How do you hold on to a surface where greasy side chains sit among charges and the polar backbone of a strand? That is the problem posed by this site on a resolvase/invertase-type recombinase catalytic domain-containing protein from Pedobacter. A binder has to cover the nonpolar patches while compensating any polar group it cuts off from water.

The target sequence: MNAIGYIRVSPYLEPVIAQETAIKEFCRQKGLNLLIVFKDTGEYNEDMERESWLALEEYVKYNESNVDFLLFLLPAKITRFNKMIDQIQDHFKQRYGVMLVAVL

The starting design, an 86-residue helical minibinder: ENLIGRIKVALRITRLNIKAILVEYRIQNGISDKKELKRLDRIYKKMFKKFKRKVKKLVKKKGKKVTMQDLYKASNEVVDDVVKAL

Here is the predicted structure of the unmutated complex.
Amino acid sequence: MNAIGYIRVSPYLEPVIAQETAIKEFCRQKGLNLLIVFKDTGEYNEDMERESWLALEEYVKYNESNVDFLLFLLPAKITRFNKMIDQIQDHFKQRYGVMLVAVL
Amino acid sequence: ENLIGRIKVALRITRLNIKAILVEYRIQNGISDKKELKRLDRIYKKMFKKFKRKVKKLVKKKGKKVTMQDLYKASNEVVDDVVKAL
Repeated sequence: MNAIGYIRVSPYLEPVIAQETAIKEFCRQKGLNLLIVFKDTGEYNEDMERESWLALEEYVKYNESNVDFLLFLLPAKITRFNKMIDQIQDHFKQRYGVMLVAVL
Repeated sequence: ENLIGRIKVALRITRLNIKAILVEYRIQNGISDKKELKRLDRIYKKMFKKFKRKVKKLVKKKGKKVTMQDLYKASNEVVDDVVKAL
């Protein structure tokens, strides 16, 4: 099964290198093929957040392999990101067959 | 057609990933000095240009057979170079 990662520059998350390491380790443990990791700066630039999600959606459309999972990390506390994830899960599942999975 | 779409996606992803490294560096080190901000911008421009050259070489070599994985590998090499340039 194939996975993509989504990480963010955020005061509520570890540095992006540590976030990427956590996603790679999760994929190794679960036997997932990690295709790409997206890095989002939306916490500091809202235009970049929109562009990051557009790029992720376009990747799913153009990738030669099927994408089964979108892996992301939960922030240290509840944020608007957590509410947005609920809204996005149905869209990605219904439109692309992609399941959103939180990595600890 | 599919190649053009893959290249457009790869260009966008690489720009975003380079910017993420530079934004994180700026914030974590409290960078506000104009000379240092210009240095970060020069790294961005140089490394994004380097990525475009890598894409051109891939297309010349493989044509329509260029995959997203080929492009992602080239992107990661450039992102690693951004980290080294800091």

Every structure and binding outcome here is computed, with nothing measured in a lab.

## Round 1: V79→E

How does V79→E change affinity? It is predicted to raise it. On the binder's third helix, valine has no lasting contact with the target, whereas glutamate forms a salt bridge with target K39. That attraction seems to outweigh both the like charge of nearby target E20 and the loss of binder Q69's packing against target L35. This variant becomes the running best.

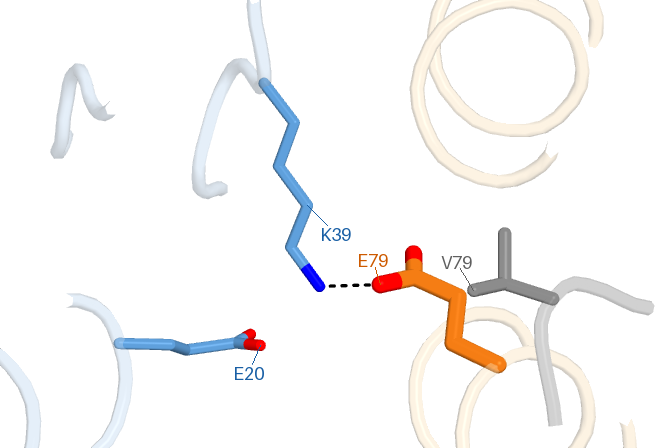
V79→E beside target E20 and K39, with the old side chain gray, the new one orange and target residues blue. Throughout, dashed lines are the polar contacts of just the one model drawn; only those that persist from model to model count as bonds in the text.

## Round 2: R12→M and Q69→V

Would these swaps make the design bind any differently? Yes, far more weakly, by prediction. On the first helix, binder R12 rests against target A55 and pairs with E58; on the third, Q69 hydrogen-bonds to target N33. Neither replacement can supply those polar interactions, but the variant has no reliable modelled position, and either swap could be responsible.

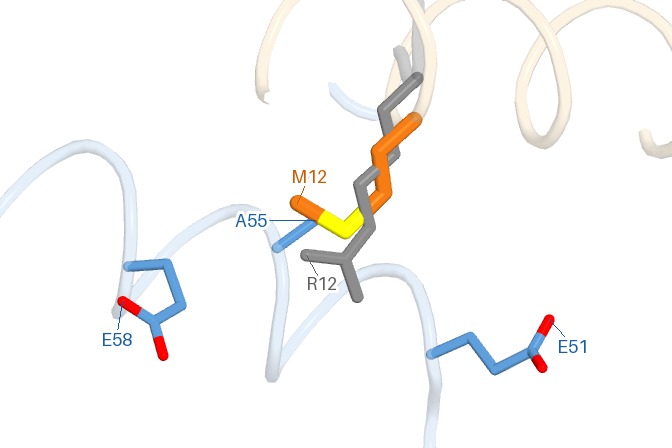
R12→M with target E51, A55 and E58.

## Round 3: L16→F and Q28→M

Is it true that this pair strengthens binding? No, predicted binding gets much weaker. In the running best, first-helix L16 lies against target E51, while Q28 only grazes target P15. The variant cannot be placed with confidence. A rigid ring may crowd position 16, though that swap is not tested alone.

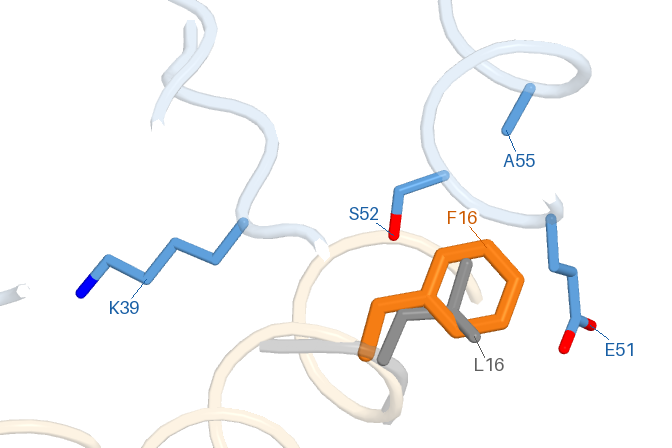
L16→F overlaid on the earlier pose, with target K39, E51, S52 and A55.

## Round 4: R12→Y and I13→W

What should we expect from these neighboring swaps? Binding is predicted to be badly impaired. Binder I13 nestles against target I36 and F38, a nonpolar patch where tryptophan may be too large. Tyrosine also removes the charge that pairs with target E58. No convincing complex emerges to show which matters more.

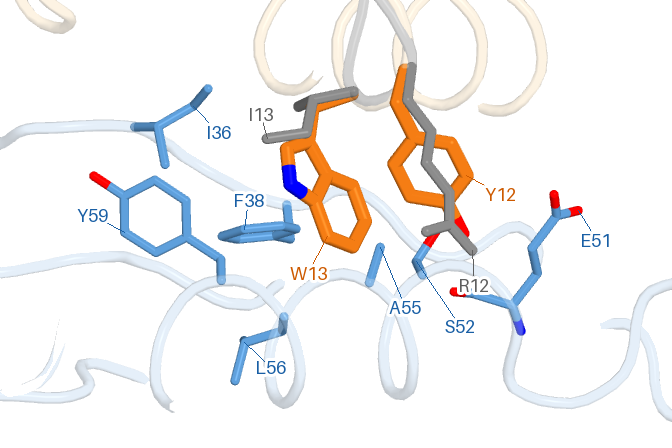
R12→Y and I13→W overlaid on the earlier pose, near target I36, F38 and A55.

## Round 5: R12→W

If R12→W were the only difference, would binding stay the same? No, it is predicted to fall sharply, leaving the binder's placement uncertain. Tryptophan cannot replace arginine's salt bridge to target E58, and its broad rings plausibly fit poorly against target A55.

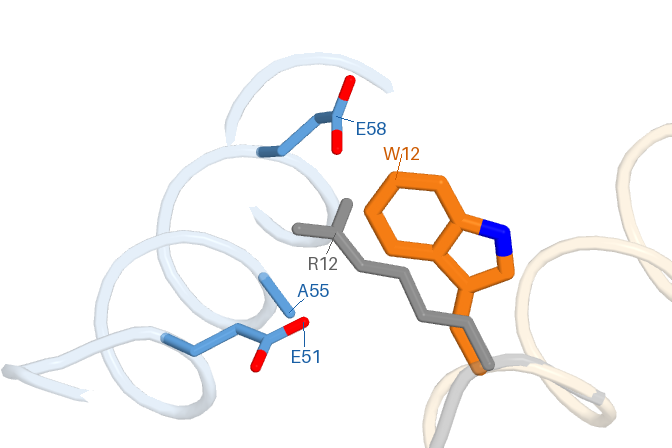
R12→W overlaid on the earlier pose, with target E51, A55 and E58.

## Round 6: V9→Y and E24→H

Would these first-helix swaps tighten or loosen the grip? Loosen it greatly, the prediction says. Binder V9 touches target Y59, while binder E24 lies against target V9, P15 and V16 and hydrogen-bonds to the V16 backbone. A ring could disrupt either spot, but there is no dependable model to settle it.

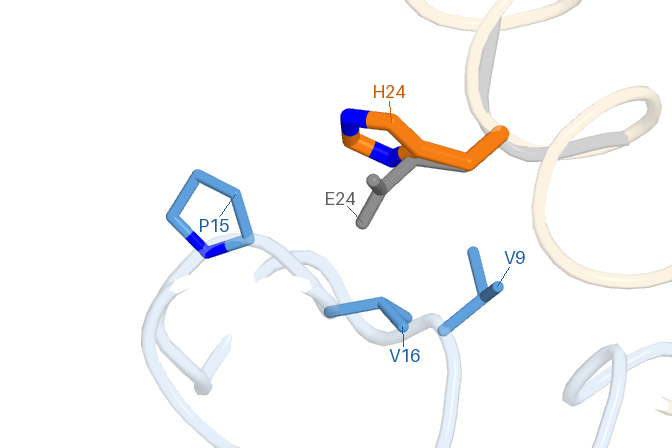
E24→H overlaid on the earlier pose, with target V9, P15 and V16.

## Round 7: V23→E and E24→D

What does this pair do to affinity? Computed affinity rises. Binder position 23 moves from target T41 and E43 to target V9, and the shorter D24 keeps glutamate's contacts.

The whole binder shifts: its K19 pairs with target E43, I21 meets target K39, and I27 meets target P11. Meanwhile, binder R15 and Q69 lose their polar links to target E51 and N33. The shorter acid may draw the helix into a better seat, though this round cannot separate the swaps. Both carry forward.

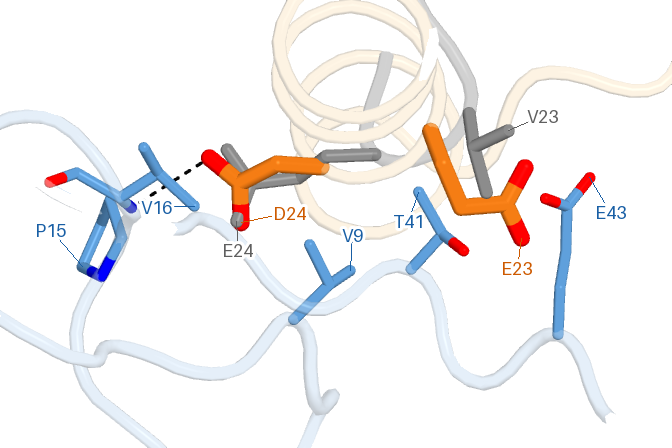
V23→E and E24→D with target V9, P15, V16, T41 and E43.

## Round 8: N17→M and I21→E

Would binding differ with these swaps? Yes, it is expected to be far weaker, with no trustworthy bound arrangement. Binder N17, midway along the first helix, hydrogen-bonds to the target strand's backbone at V37 and K39, which methionine's side chain cannot mimic. The other swap puts a charge where I21 lay against target K39. Either could hurt.

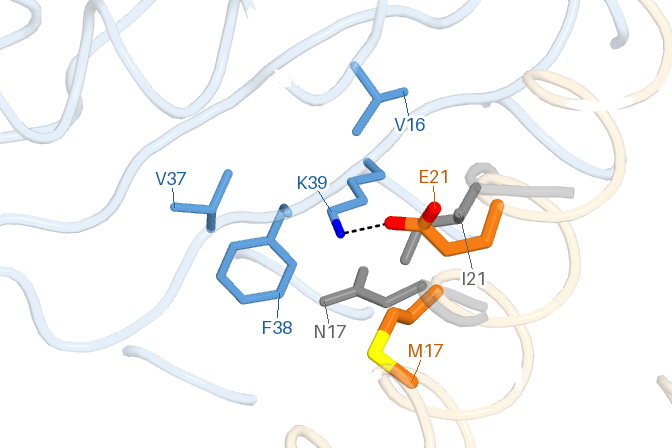
N17→M and I21→E with target V16, V37, F38 and K39.

## Round 9: K19→T and D24→N

Does this pair strengthen binding? No, modelled binding gets much weaker. Binder K19 gives up its salt bridge to target E43, and threonine merely brushes target T41 and M48. N24 keeps the hydrogen bond to target V16 but leaves P15. Binder E23 also loses target V9, and the return of R15's bridge to target E51 apparently cannot compensate.

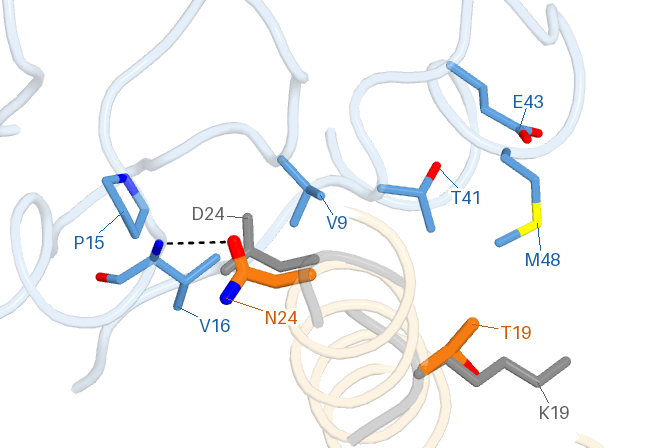
K19→T and D24→N with target P15, V16, T41, E43 and M48.

## Round 10: N17→E and Y72→L

What is the expected outcome of these swaps? Binding is likely to be severely impaired, and the model finds no clear placement. Glutamate lacks the hydrogen-bond donor that N17 offers the target strand. On the binder's third helix, leucine replaces a ring that contacts target I36 and Y59. This round alone cannot divide the blame.

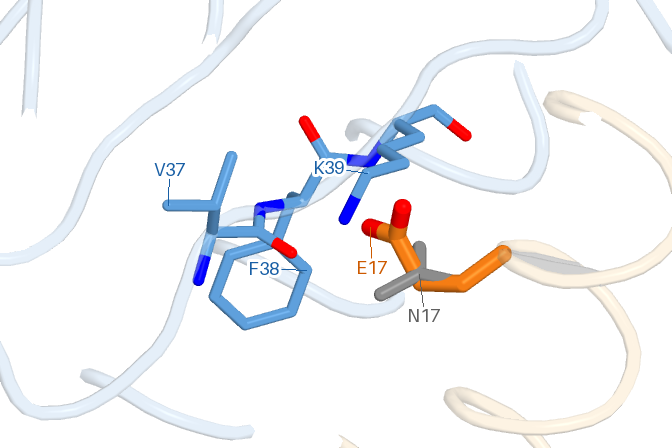
N17→E overlaid on the earlier pose, with target V37, F38 and K39.

## Round 11: R12→Y

With only R12→Y changed, would binding hold steady? No, it is predicted to decrease. Arginine now bridges to target E51 and E58. Tyrosine keeps the contact with target A55 but trades those bridges for a hydrogen bond to E51, probably a poor exchange for so bulky a residue. Elsewhere, binder K19 loses target E43, while E23 gains target T41.

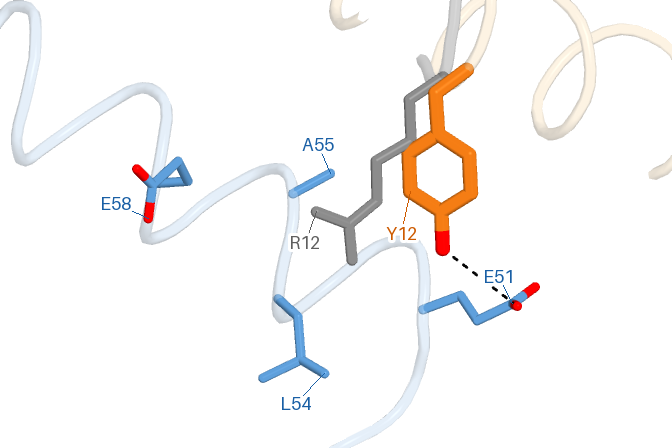
R12→Y with target E51, L54, A55 and E58.

## Round 12: L16→E

Does L16→E tighten or loosen the hold? It loosens the predicted hold drastically, and no credible complex remains. Leucine sits against target E51, so glutamate would likely bring negative charges together while sacrificing nonpolar packing.

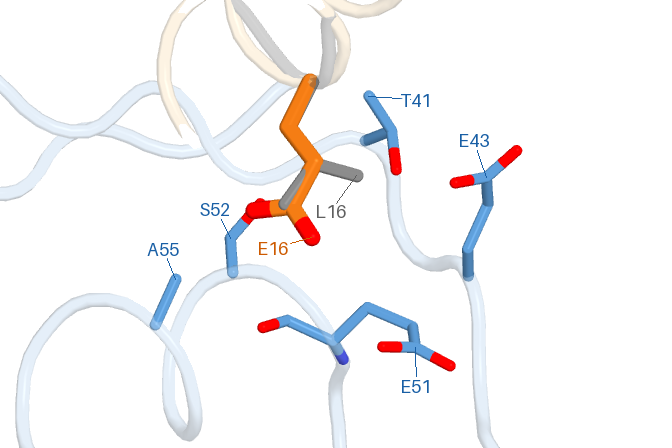
L16→E overlaid on the earlier pose, near target E43, E51 and S52.

## Round 13: D24→N and T67→S

How does affinity respond to this pair? The computed value drops steeply. Binder N24 again keeps the bond to target V16 and loses P15, while R12 and K19 lose their bridges to target E51 and E43. In a binder loop, T67 has no stable contact and serine just skims target E64. Asparagine's second poor showing suggests that position 24 needs a carboxylate, although neither round isolates it.

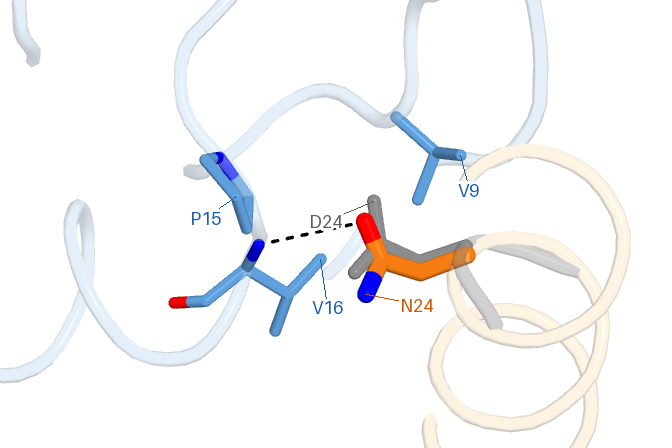
D24→N with target V9, P15 and V16.

## Round 14: E1→M and R12→H

Would these swaps leave the design binding any differently? Yes, more strongly, according to the prediction. At the binder's tip, E1 has no settled partner, but methionine lies against target Y62 and E64, and its backbone hydrogen-bonds to E64. H12 surrenders arginine's salt bridges and only grazes target E51 and A55; binder K19's bridge goes too. The new contacts at the tip may outweigh those losses, but the gain belongs to the pair. Both join the running best.

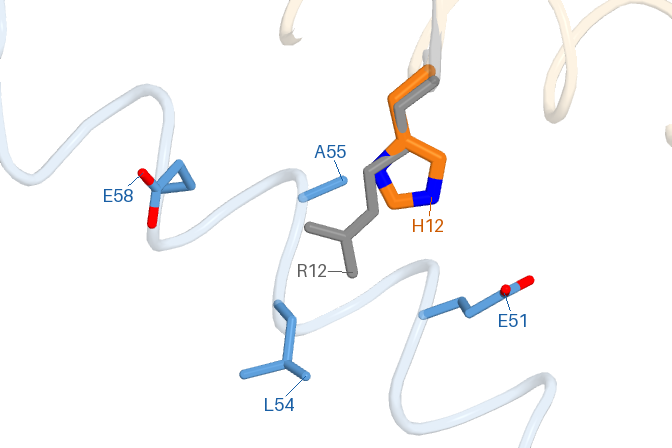
R12→H with target E51, L54, A55 and E58.

## Round 15: D24→E

Is it true that D24→E improves binding? No, predicted binding becomes far weaker. Glutamate retains the contacts with target V9, P15 and V16, so those do not explain it. However, binder I27 and Q28 lose target P11 and P15, and Y72 trades target Y59 for E20 and L34. The extra methylene seems to change how the whole binder sits.

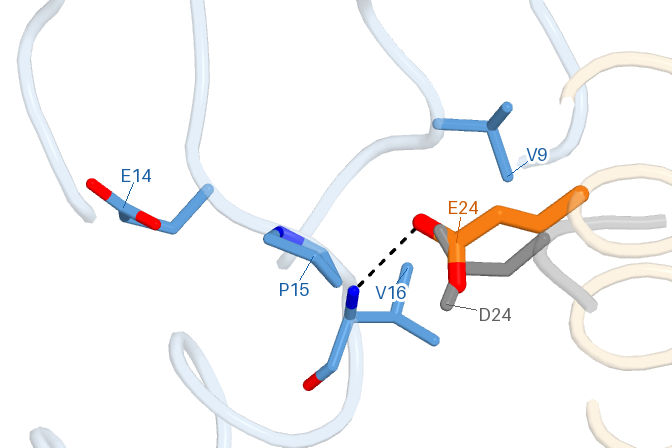
D24→E with target V9, E14, P15 and V16.

## Round 16: I43→V

How should I43→V compare with the running best? Expected binding is about the same. Neither side chain makes sustained target contact from the binder's second helix, which probably explains the indifference. I43 stays.

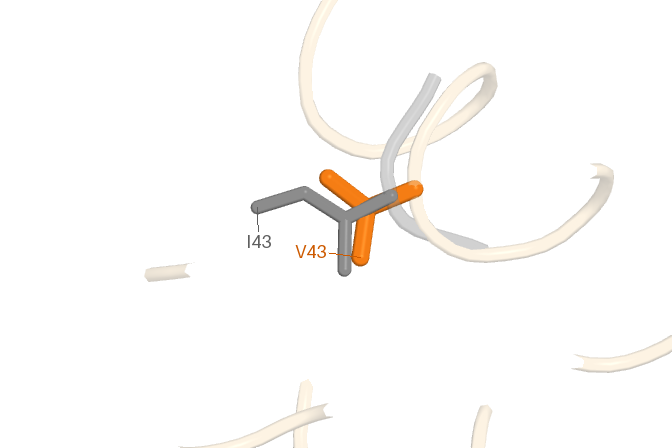
I43→V, with no target residue close enough to draw.

## Round 17: Y72→L

If Y72→L came alone, would binding remain the same? No, it is predicted to increase, and the swap is kept. Leucine preserves tyrosine's packing with target I36 and Y59 while letting go of L35. It may fit this nonpolar patch more comfortably, though the contacts show no obvious gain. The result also points toward N17→E as the problem in round 10, albeit in a different background.

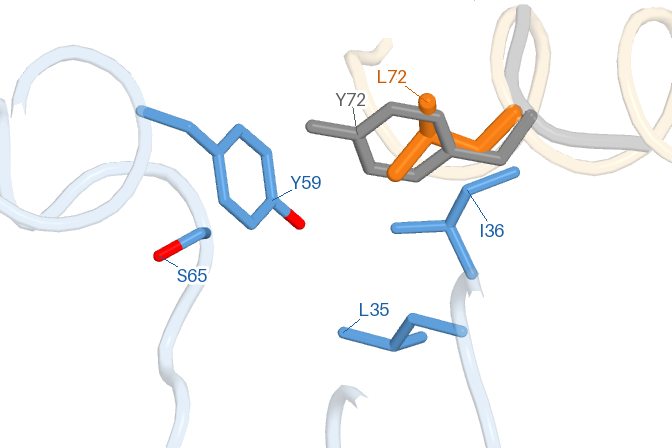
Y72→L with target L35, I36, Y59 and S65.

## What this target wants

The best design overall carries E1→M, R12→H, V23→E, E24→D, Y72→L and V79→E, and is predicted to bind far better than the start.

Its sequence: MNLIGRIKVALHITRLNIKAILEDYRIQNGISDKKELKRLDRIYKKMFKKFKRKVKKLVKKKGKKVTMQDLLKASNEVEDDVVKAL

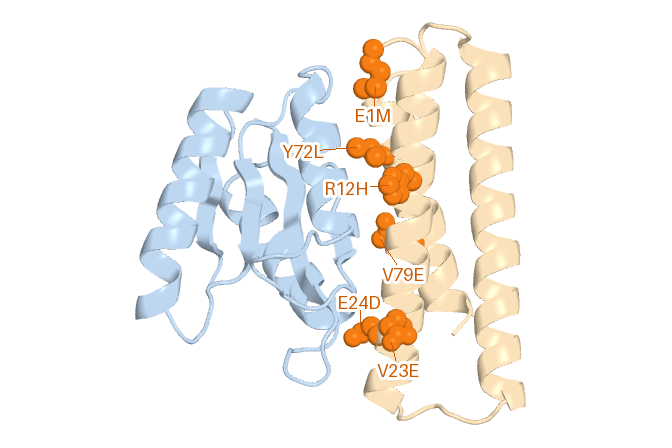
The final complex, with the target pale blue, the binder pale orange and side chains that differ from the start as orange spheres.

The predictions favor a first helix anchored to the target's backbone by short polar side chains: N17 at target V37 and K39, and D24 at target V16. Alongside them, they favor medium-sized nonpolar residues, with I13 on target I36 and F38, L16 on target E51 and S52, and third-helix L72 on target I36 and Y59. An acid at binder position 79 suits target K39, and M1, tested only alongside H12, extends the interface to target Y62 and E64.

The clearest things to avoid in the binder are tyrosine or tryptophan at 12, an acid at 16 and the longer acid at 24. Paired swaps also caution against replacing N17, neutralizing D24 or putting large rings at 13 and 16.